The target is cytochrome b562 from Marinomonas spartinae.

Target sequence: MSKRFLLTSLAVLAFTGSSLAQAGCDGSPLPDYMHHIKDELRAVSSDIKSGDNQAAAEGVSKIITLFKKSREETPYLFKEENLQGAELAKKEKAYQGVVDDTIGVFKSLETALKANDMAQVKTLLGKVGQQRKIGHSSFKTSC

Starting binder sequence: SEEDKQEIFRIAQNLIDLGENIIEEEEDDEDDEDEDELMFMYMELLAAMFDGDGDPEEILELVEEFWPAIQKFIAKRQ

Structure prediction before any mutation:
Amino acid sequence: MSKRFLLTSLAVLAFTGSSLAQAGCDGSPLPDYMHHIKDELRAVSSDIKSGDNQAAAEGVSKIITLFKKSREETPYLFKEENLQGAELAKKEKAYQGVVDDTIGVFKSLETALKANDMAQVKTLLGKVGQQRKIGHSSFKTSC
Amino acid sequence: SEEDKQEIFRIAQNLIDLGENIIEEEEDDEDDEDEDELMFMYMELLAAMFDGDGDPEEILELVEEFWPAIQKFIAKRQ
Repeated sequence: MSKRFLLTSLAVLAFTGSSLAQAGCDGSPLPDYMHHIKDELRAVSSDIKSGDNQAAAEGVSKIITLFKKSREETPYLFKEENLQGAELAKKEKAYQGVVDDTIGVFKSLETALKANDMAQVKTLLGKVGQQRKIGHSSFKTSC
Repeated sequence: SEEDKQEIFRIAQNLIDLGENIIEEEEDDEDDEDEDELMFMYMELLAAMFDGDGDPEEILELVEEFWPAIQKFIAKRQ
């Protein structure tokens, strides 16, 4: 019933995050880490498509390392909002919690790839997308 | 053109949302090959848009690559 409406509306829905990328976020390494994660996700996708789940798992391991590094950084959004003291600490804890959840999803994905459990891989890729949505809605800035 | 870039970004976000809905709704259901292809589309689009707005040429290439699978999936469910 609603699937024809979904198809028809694909061309007209607005895009989020339309701002041009801005360099100079006080030298924060987070943009670089996210860029490297993008490259590894593309490599992982290619590996899965070609049936090389072991190579995909190695790429996922690299992604996990990049998220562990990201966990130790403060999103530039918190500097833009001028967060300090207890409020800053609360927001940093929330960020680290989301990053930890994301690492958990990728660790499960790595295990599923090593086991060639494609049903679990599919489920976990959906959870990766959910974590991307959460992270972008909560911690992404134009910077 | 900038209008084309904005249209491409809108399409990509819609396809990401579609992929999330399909994965969440399909537990045991087995339209395997089409859903697997859409899973790959979903993953590629996530990567392309992971660190910002994404590269519109990259997104367009992905949409073109997966367009037959998108159309086939739609036809099966209509």

All structures and binding effects described here are computed, not measured.

Trial 1 changes phenylalanine 9 to lysine and asparagine 14 to serine in the binder's first helix. The predicted effect is neutral, and the starting design remains the incumbent, the best design so far. Neither position contacts the target consistently, before or after replacement.

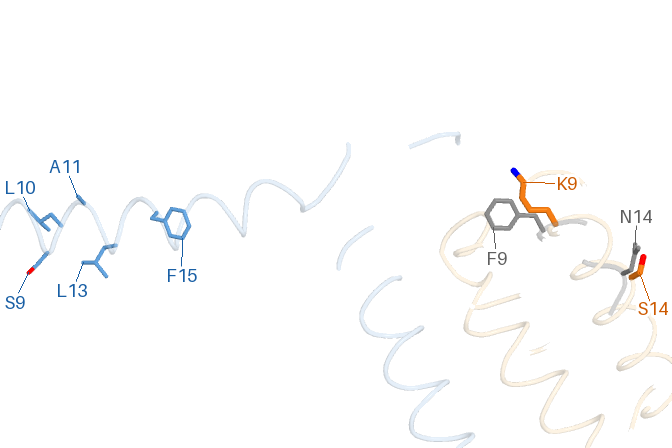
Phenylalanine 9 to lysine and asparagine 14 to serine, with old side chains gray, new ones orange, and target residues, including Leu10 and Leu13, blue. These views use one predicted model apiece and draw its polar contacts as dashes; the description keeps to bonds found in a majority of the models.

Trial 2 changes aspartate 53 to tryptophan in a loop and glutamate 65 to aspartate in helix 3. The pair is predicted to be harmless but offers no advantage and is not kept. Trp53 rests against target Lys140, which the aspartate only grazes, while position 65 loses a marginal contact with target Lys49.

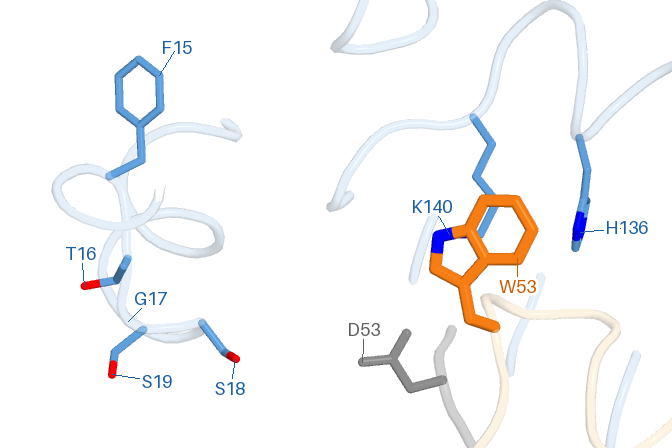
Aspartate 53 to tryptophan, with target His136 and Lys140.

In trial 3, phenylalanine 9 to leucine and asparagine 14 to glutamate leave predicted affinity about the same, and the incumbent stands. Both positions again lack a lasting target contact, which probably explains their tolerance.

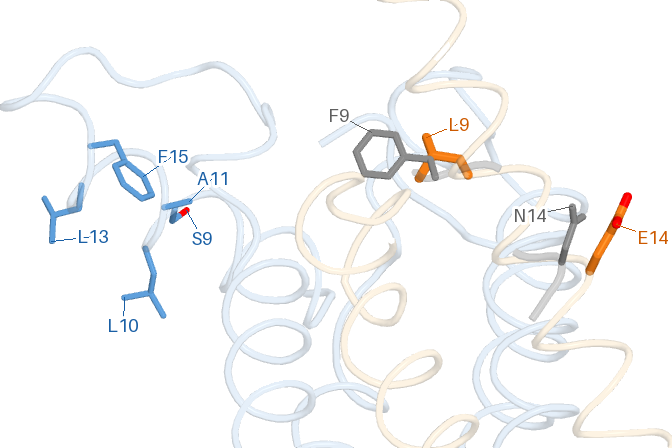
Phenylalanine 9 to leucine and asparagine 14 to glutamate, with target Leu10, Leu13 and Phe15.

Trial 4, aspartate 51 to tryptophan in the loop after helix 2, has a neutral predicted effect and is not retained. The aspartate lies against target Met34 and Lys38 and hydrogen-bonds to His35. In a shifted pose, the tryptophan reaches hydrophobic target residues including Phe67, Val98 and Val99. Hydrogen bonds to target Ser45 and His136 disappear as other polar contacts form, so gains and losses may cancel.

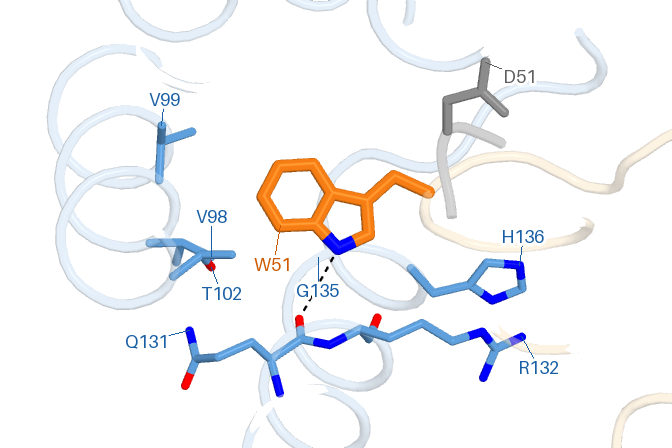
Aspartate 51 to tryptophan, with the old binder overlaid on the new pose near target Val98, Val99 and Arg132.

Trial 5 changes glycine 52 to alanine in the same loop. This is expected to enhance affinity greatly, and the variant becomes the incumbent. Whereas the glycine only brushes target Lys140, the alanine sits against target Pro31. The binder shifts, its Gln13 gaining a hydrogen bond to target Arg132 and its Glu20 meeting target Gly126 and Gly129, although bonds to target Ser45 and His136 are lost. The methyl group may both add nonpolar contact and restrict the loop in a way that seats helix 1 better.

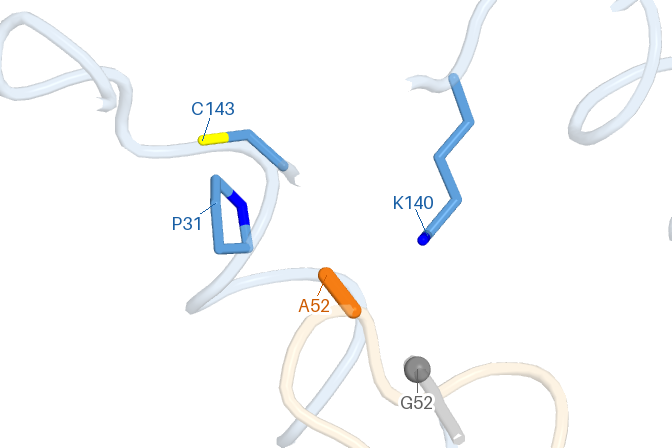
Glycine 52 to alanine, with target Pro31, Lys140 and Cys143.

Trial 6 combines glutamate 20 to tyrosine in helix 1 with methionine 49 to tryptophan in helix 2 and is predicted to destabilize the complex severely. In the incumbent, Glu20 lies over target Gly126 and Gly129, and Met49 against target Arg132. The variant cannot be placed reliably, so its contacts are unknown, but either large ring could crowd the interface.

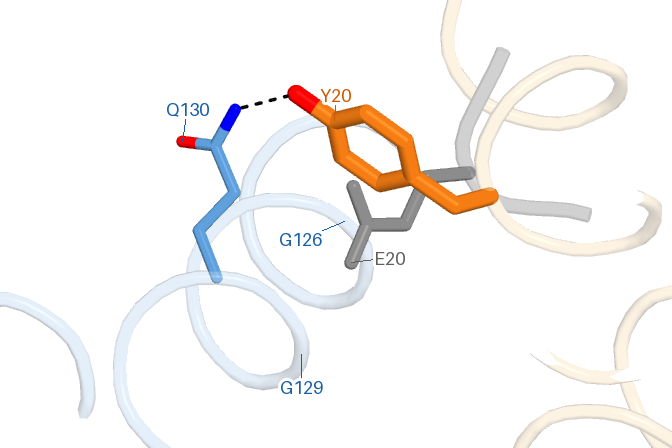
Glutamate 20 to tyrosine, with target Gly126, Gly129 and Gln130.

For trial 7, leucine 46 to phenylalanine and phenylalanine 50 to methionine, the predicted effect is strongly negative. Both original helix 2 residues contact target Leu41, Val128 and Arg132, and Phe50 also reaches target Ile37 and Phe67. No dependable pose emerges even though the replacements are nonpolar, suggesting that this patch selects for shape as well as hydrophobicity.

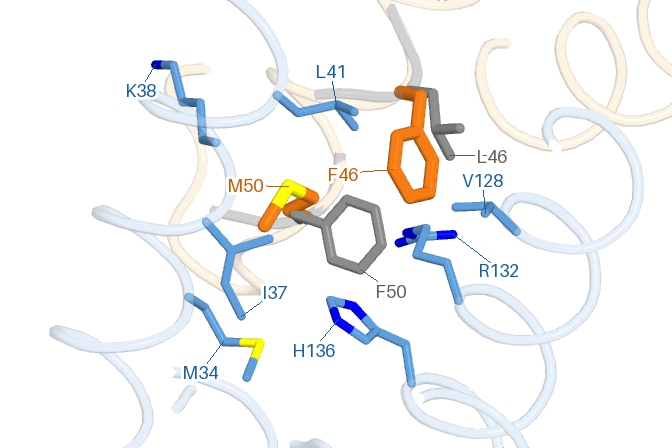
Leucine 46 to phenylalanine and phenylalanine 50 to methionine, overlaid on the earlier pose near target Ile37, Leu41 and Val128.

Trial 8 changes methionine 43 to alanine in helix 2 and leucine 62 to proline in helix 3. The pair is predicted to be very harmful, leaving the binding mode uncertain. Met43 covers target Val44, Ser45, Ile48 and Leu125, whereas Leu62 hardly reaches target Arg42. Alanine could leave a cavity and proline could break its helix; the two effects are not separated.

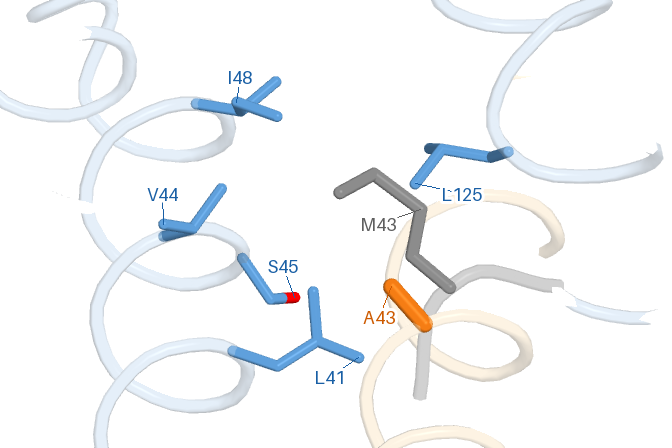
Methionine 43 to alanine, with target Val44, Ile48 and Leu125.

In trial 9, glutamate 20 to leucine and glutamate 58 to tyrosine are expected to reduce affinity. Leu20 keeps contact with target Gly126 but loses the hydrogen bond to the backbone of target Gln130. On helix 3, uncharged Tyr58 gives up salt bridges to target Lys38 and Arg42, and binder Lys5 also comes near the like-charged target Lys140. Any of these changes may contribute.

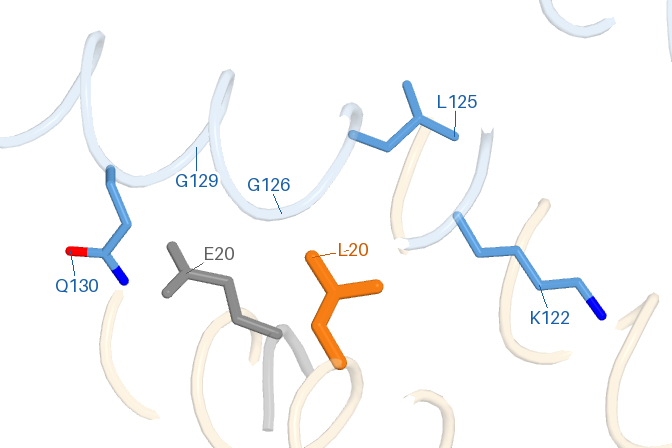
Glutamate 20 to leucine, with target Gly126, Gly129 and Gln130.

Trial 10 changes methionine 39 to valine and tyrosine 42 to aspartate in helix 2, with a large negative predicted effect. Met39 lies against target Met118, Lys122 and Leu125, and Tyr42 both contacts that leucine and hydrogen-bonds to its backbone. The variant's placement is unresolved. Shorter side chains probably cover this patch poorly, and aspartate would bring a charge beside nonpolar surface.

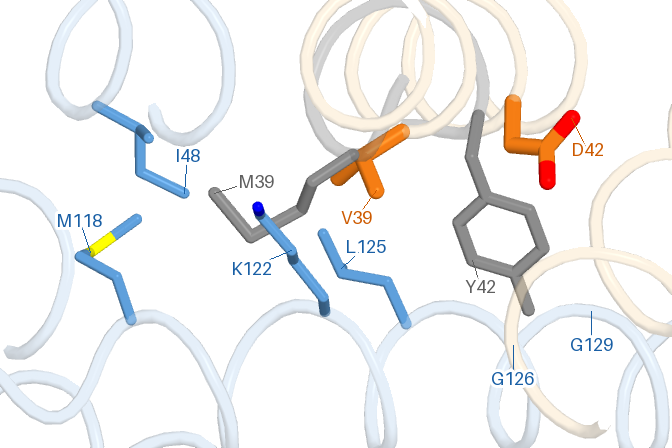
Methionine 39 to valine and tyrosine 42 to aspartate, with target Met118, Lys122 and Leu125.

Trial 11, leucine 46 to histidine with leucine 62 to serine, is predicted to destabilize the complex greatly and yields no trustworthy pose. Polar histidine may be a poor substitute for leucine against target Leu41 and Val128. Leu62 has little target contact, so any cost of serine more likely arises within the binder's fold.

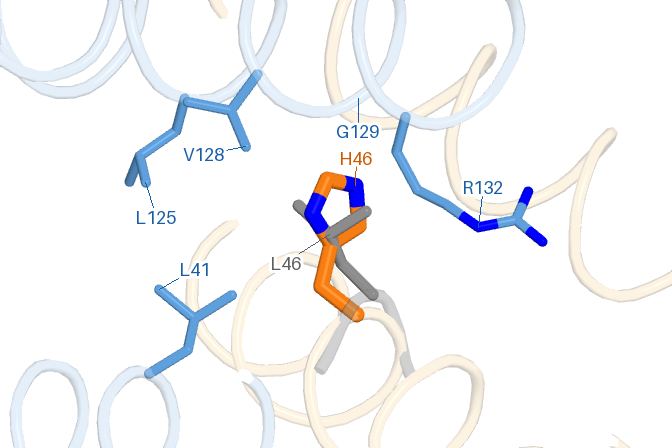
Leucine 46 to histidine, overlaid on the earlier pose near target Leu41, Val128 and Arg132.

Trial 12 changes glutamine 13 to glutamate and glutamate 20 to alanine in helix 1. The predicted effect is positive, and both replacements join Ala52 in the incumbent. Position 13 exchanges a hydrogen bond with target Arg132 for a salt bridge. Ala20 retains only the contact with target Gly126, while binder Glu24 gains one with target Thr123. The new charge pair, a small side chain facing glycine, or both may outweigh the losses, which include binder Glu35's salt bridge to target Lys122.

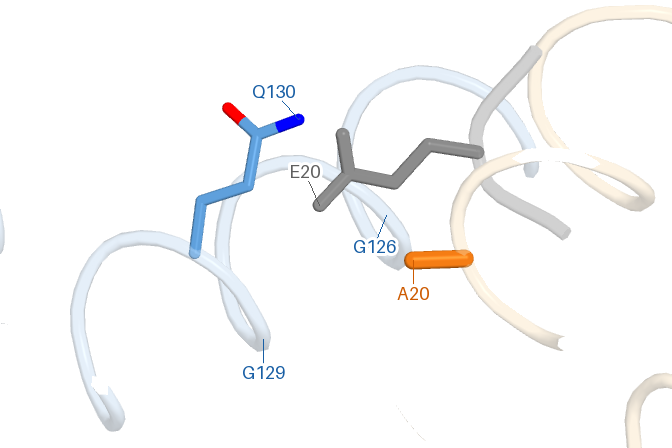
Glutamate 20 to alanine, with target Gly126, Gly129 and Gln130.

In trial 13, alanine 47 to aspartate and phenylalanine 50 to methionine are expected to reduce affinity sharply. Ala47, on helix 2, fits against target Lys38, Leu41 and Arg42, where a carboxylate may be too confined despite the positive neighbors. The variant has no reliable pose, and as in trial 7, losing the binder's Phe50 ring could be responsible instead.

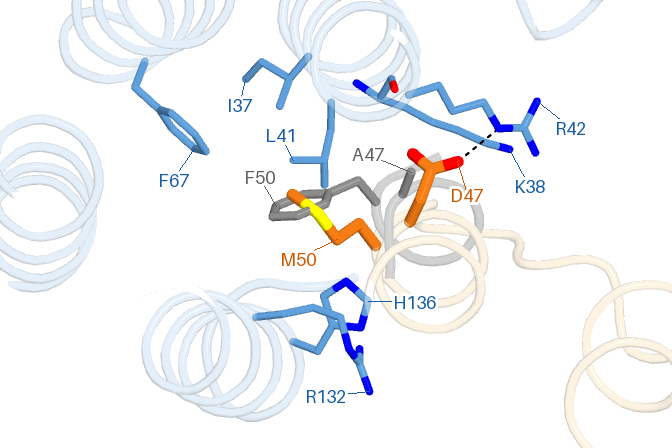
Alanine 47 to aspartate and phenylalanine 50 to methionine, with target Lys38, Leu41, Arg42 and Phe67.

Trial 14, alanine 48 to glutamate in helix 2, is predicted to be harmless but does not displace the incumbent. Both side chains only skim target Lys38 and Arg42, and the added charge forms no salt bridge.

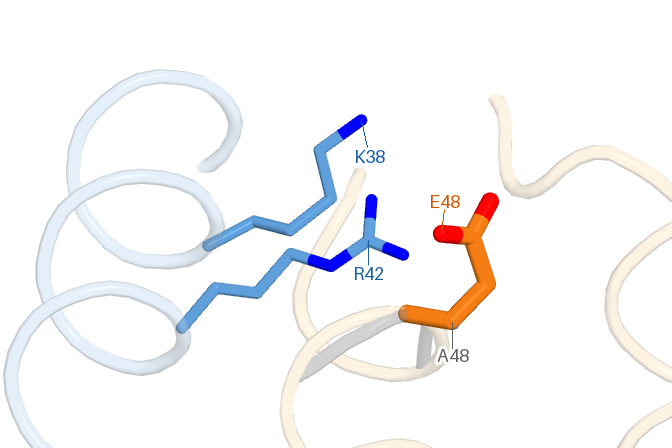
Alanine 48 to glutamate, with target Lys38 and Arg42.

Trial 15 changes glutamate 24 to methionine in helix 1 and glutamate 27 to alanine in the following loop. The pair is predicted to be helpful and is carried forward. Met24 gives up hydrogen bonds to target Lys127 and Gln130 and lies along target Thr123, Gly126 and Lys127. Ala27 stays against target Ala119 but loses a hydrogen bond to Thr123. Nonpolar contact may suit this stretch better than acidic groups, which are costly to strip of water. The salt bridge from binder Glu35 to target Lys122 also returns.

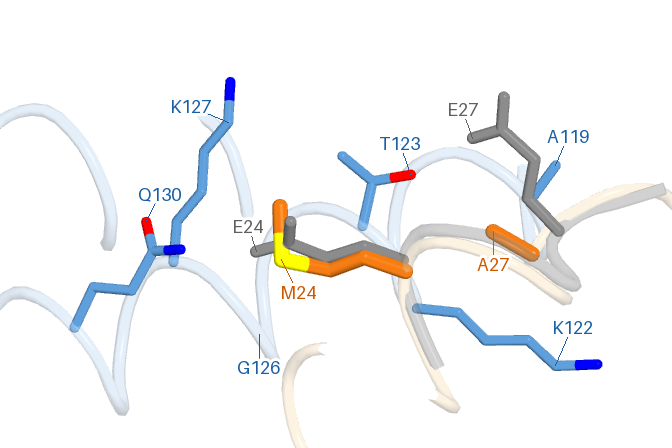
Glutamate 24 to methionine and glutamate 27 to alanine, with target Ala119, Thr123 and Lys127.

For trial 16, aspartate 31 to glutamate, the predicted effect is negligible and the incumbent stays. The replacement preserves the charge at a loop position with no persistent target contact.

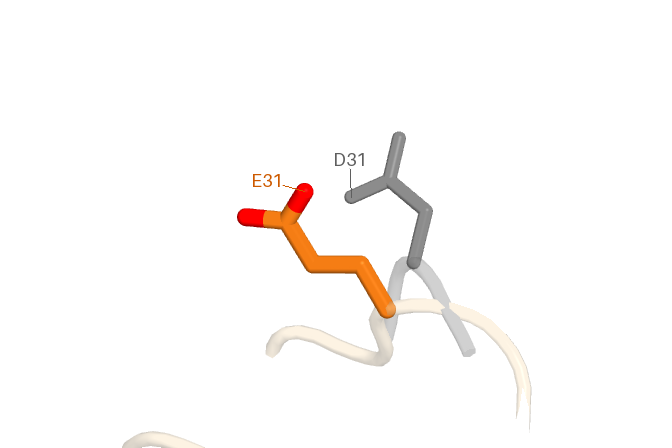
Aspartate 31 to glutamate, with no target residue near enough to draw.

Trial 17 changes glycine 19 to leucine in helix 1 and glutamate 58 to lysine, and is predicted to destabilize the complex substantially. The charge reversal removes the salt bridges to target Lys38 and Arg42. Position 19 makes no regular target contact in either form, yet binder Ala20 loses target Gly126 and binder Met24 loses target Lys127, so leucine may also disturb the seating of helix 1.

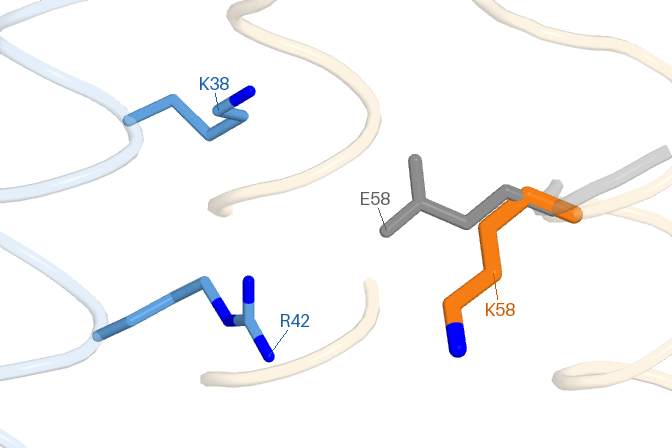
Glutamate 58 to lysine, with target Lys38 and Arg42.

The best design overall is the incumbent from trial 15, carrying Glu13, Ala20, Met24, Ala27 and Ala52. Its interface is modelled with confidence, and it is predicted to bind far better than the starting design.

Final binder sequence: SEEDKQEIFRIAENLIDLGANIIMEEADDEDDEDEDELMFMYMELLAAMFDADGDPEEILELVEEFWPAIQKFIAKRQ

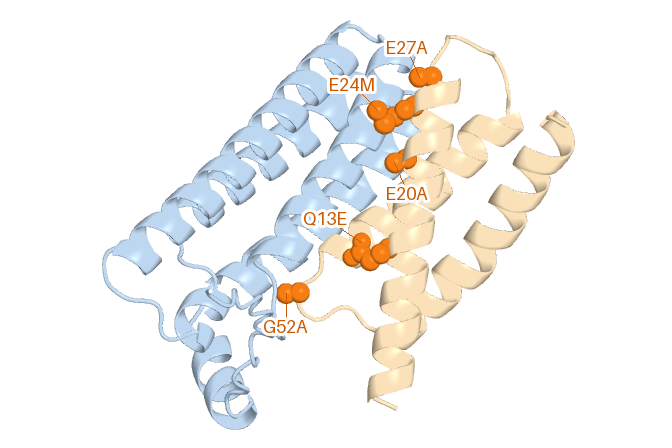
The final complex, with the target pale blue, the binder pale orange and side chains that differ from the start as orange spheres.

For this target, the predictions favor a hydrophobic face on binder helix 2, where Met39, Tyr42, Met43, Leu46, Ala47 and Phe50 cover the surface around target Leu41, Ile48, Leu125 and Val128. Acidic binder residues border it: Glu13 pairs with target Arg132, Glu35 and Asp36 with target Lys122, and Glu58 with target Lys38 and Arg42. Alanine at binder position 52, against target Pro31, is the only gain isolated to one replacement. Paired replacements support small side chains at binder positions 20 and 27 and methionine at 24.

The predictions disfavor reshaping the hydrophobic face or adding polarity to it, placing bulky residues at binder positions 19, 20 or 49, removing the acid at 58, and putting proline or serine at 62, although each caution rests on paired replacements. Changes at binder positions with little or no target contact, such as 9, 14, 31 and 48, bring no predicted gain.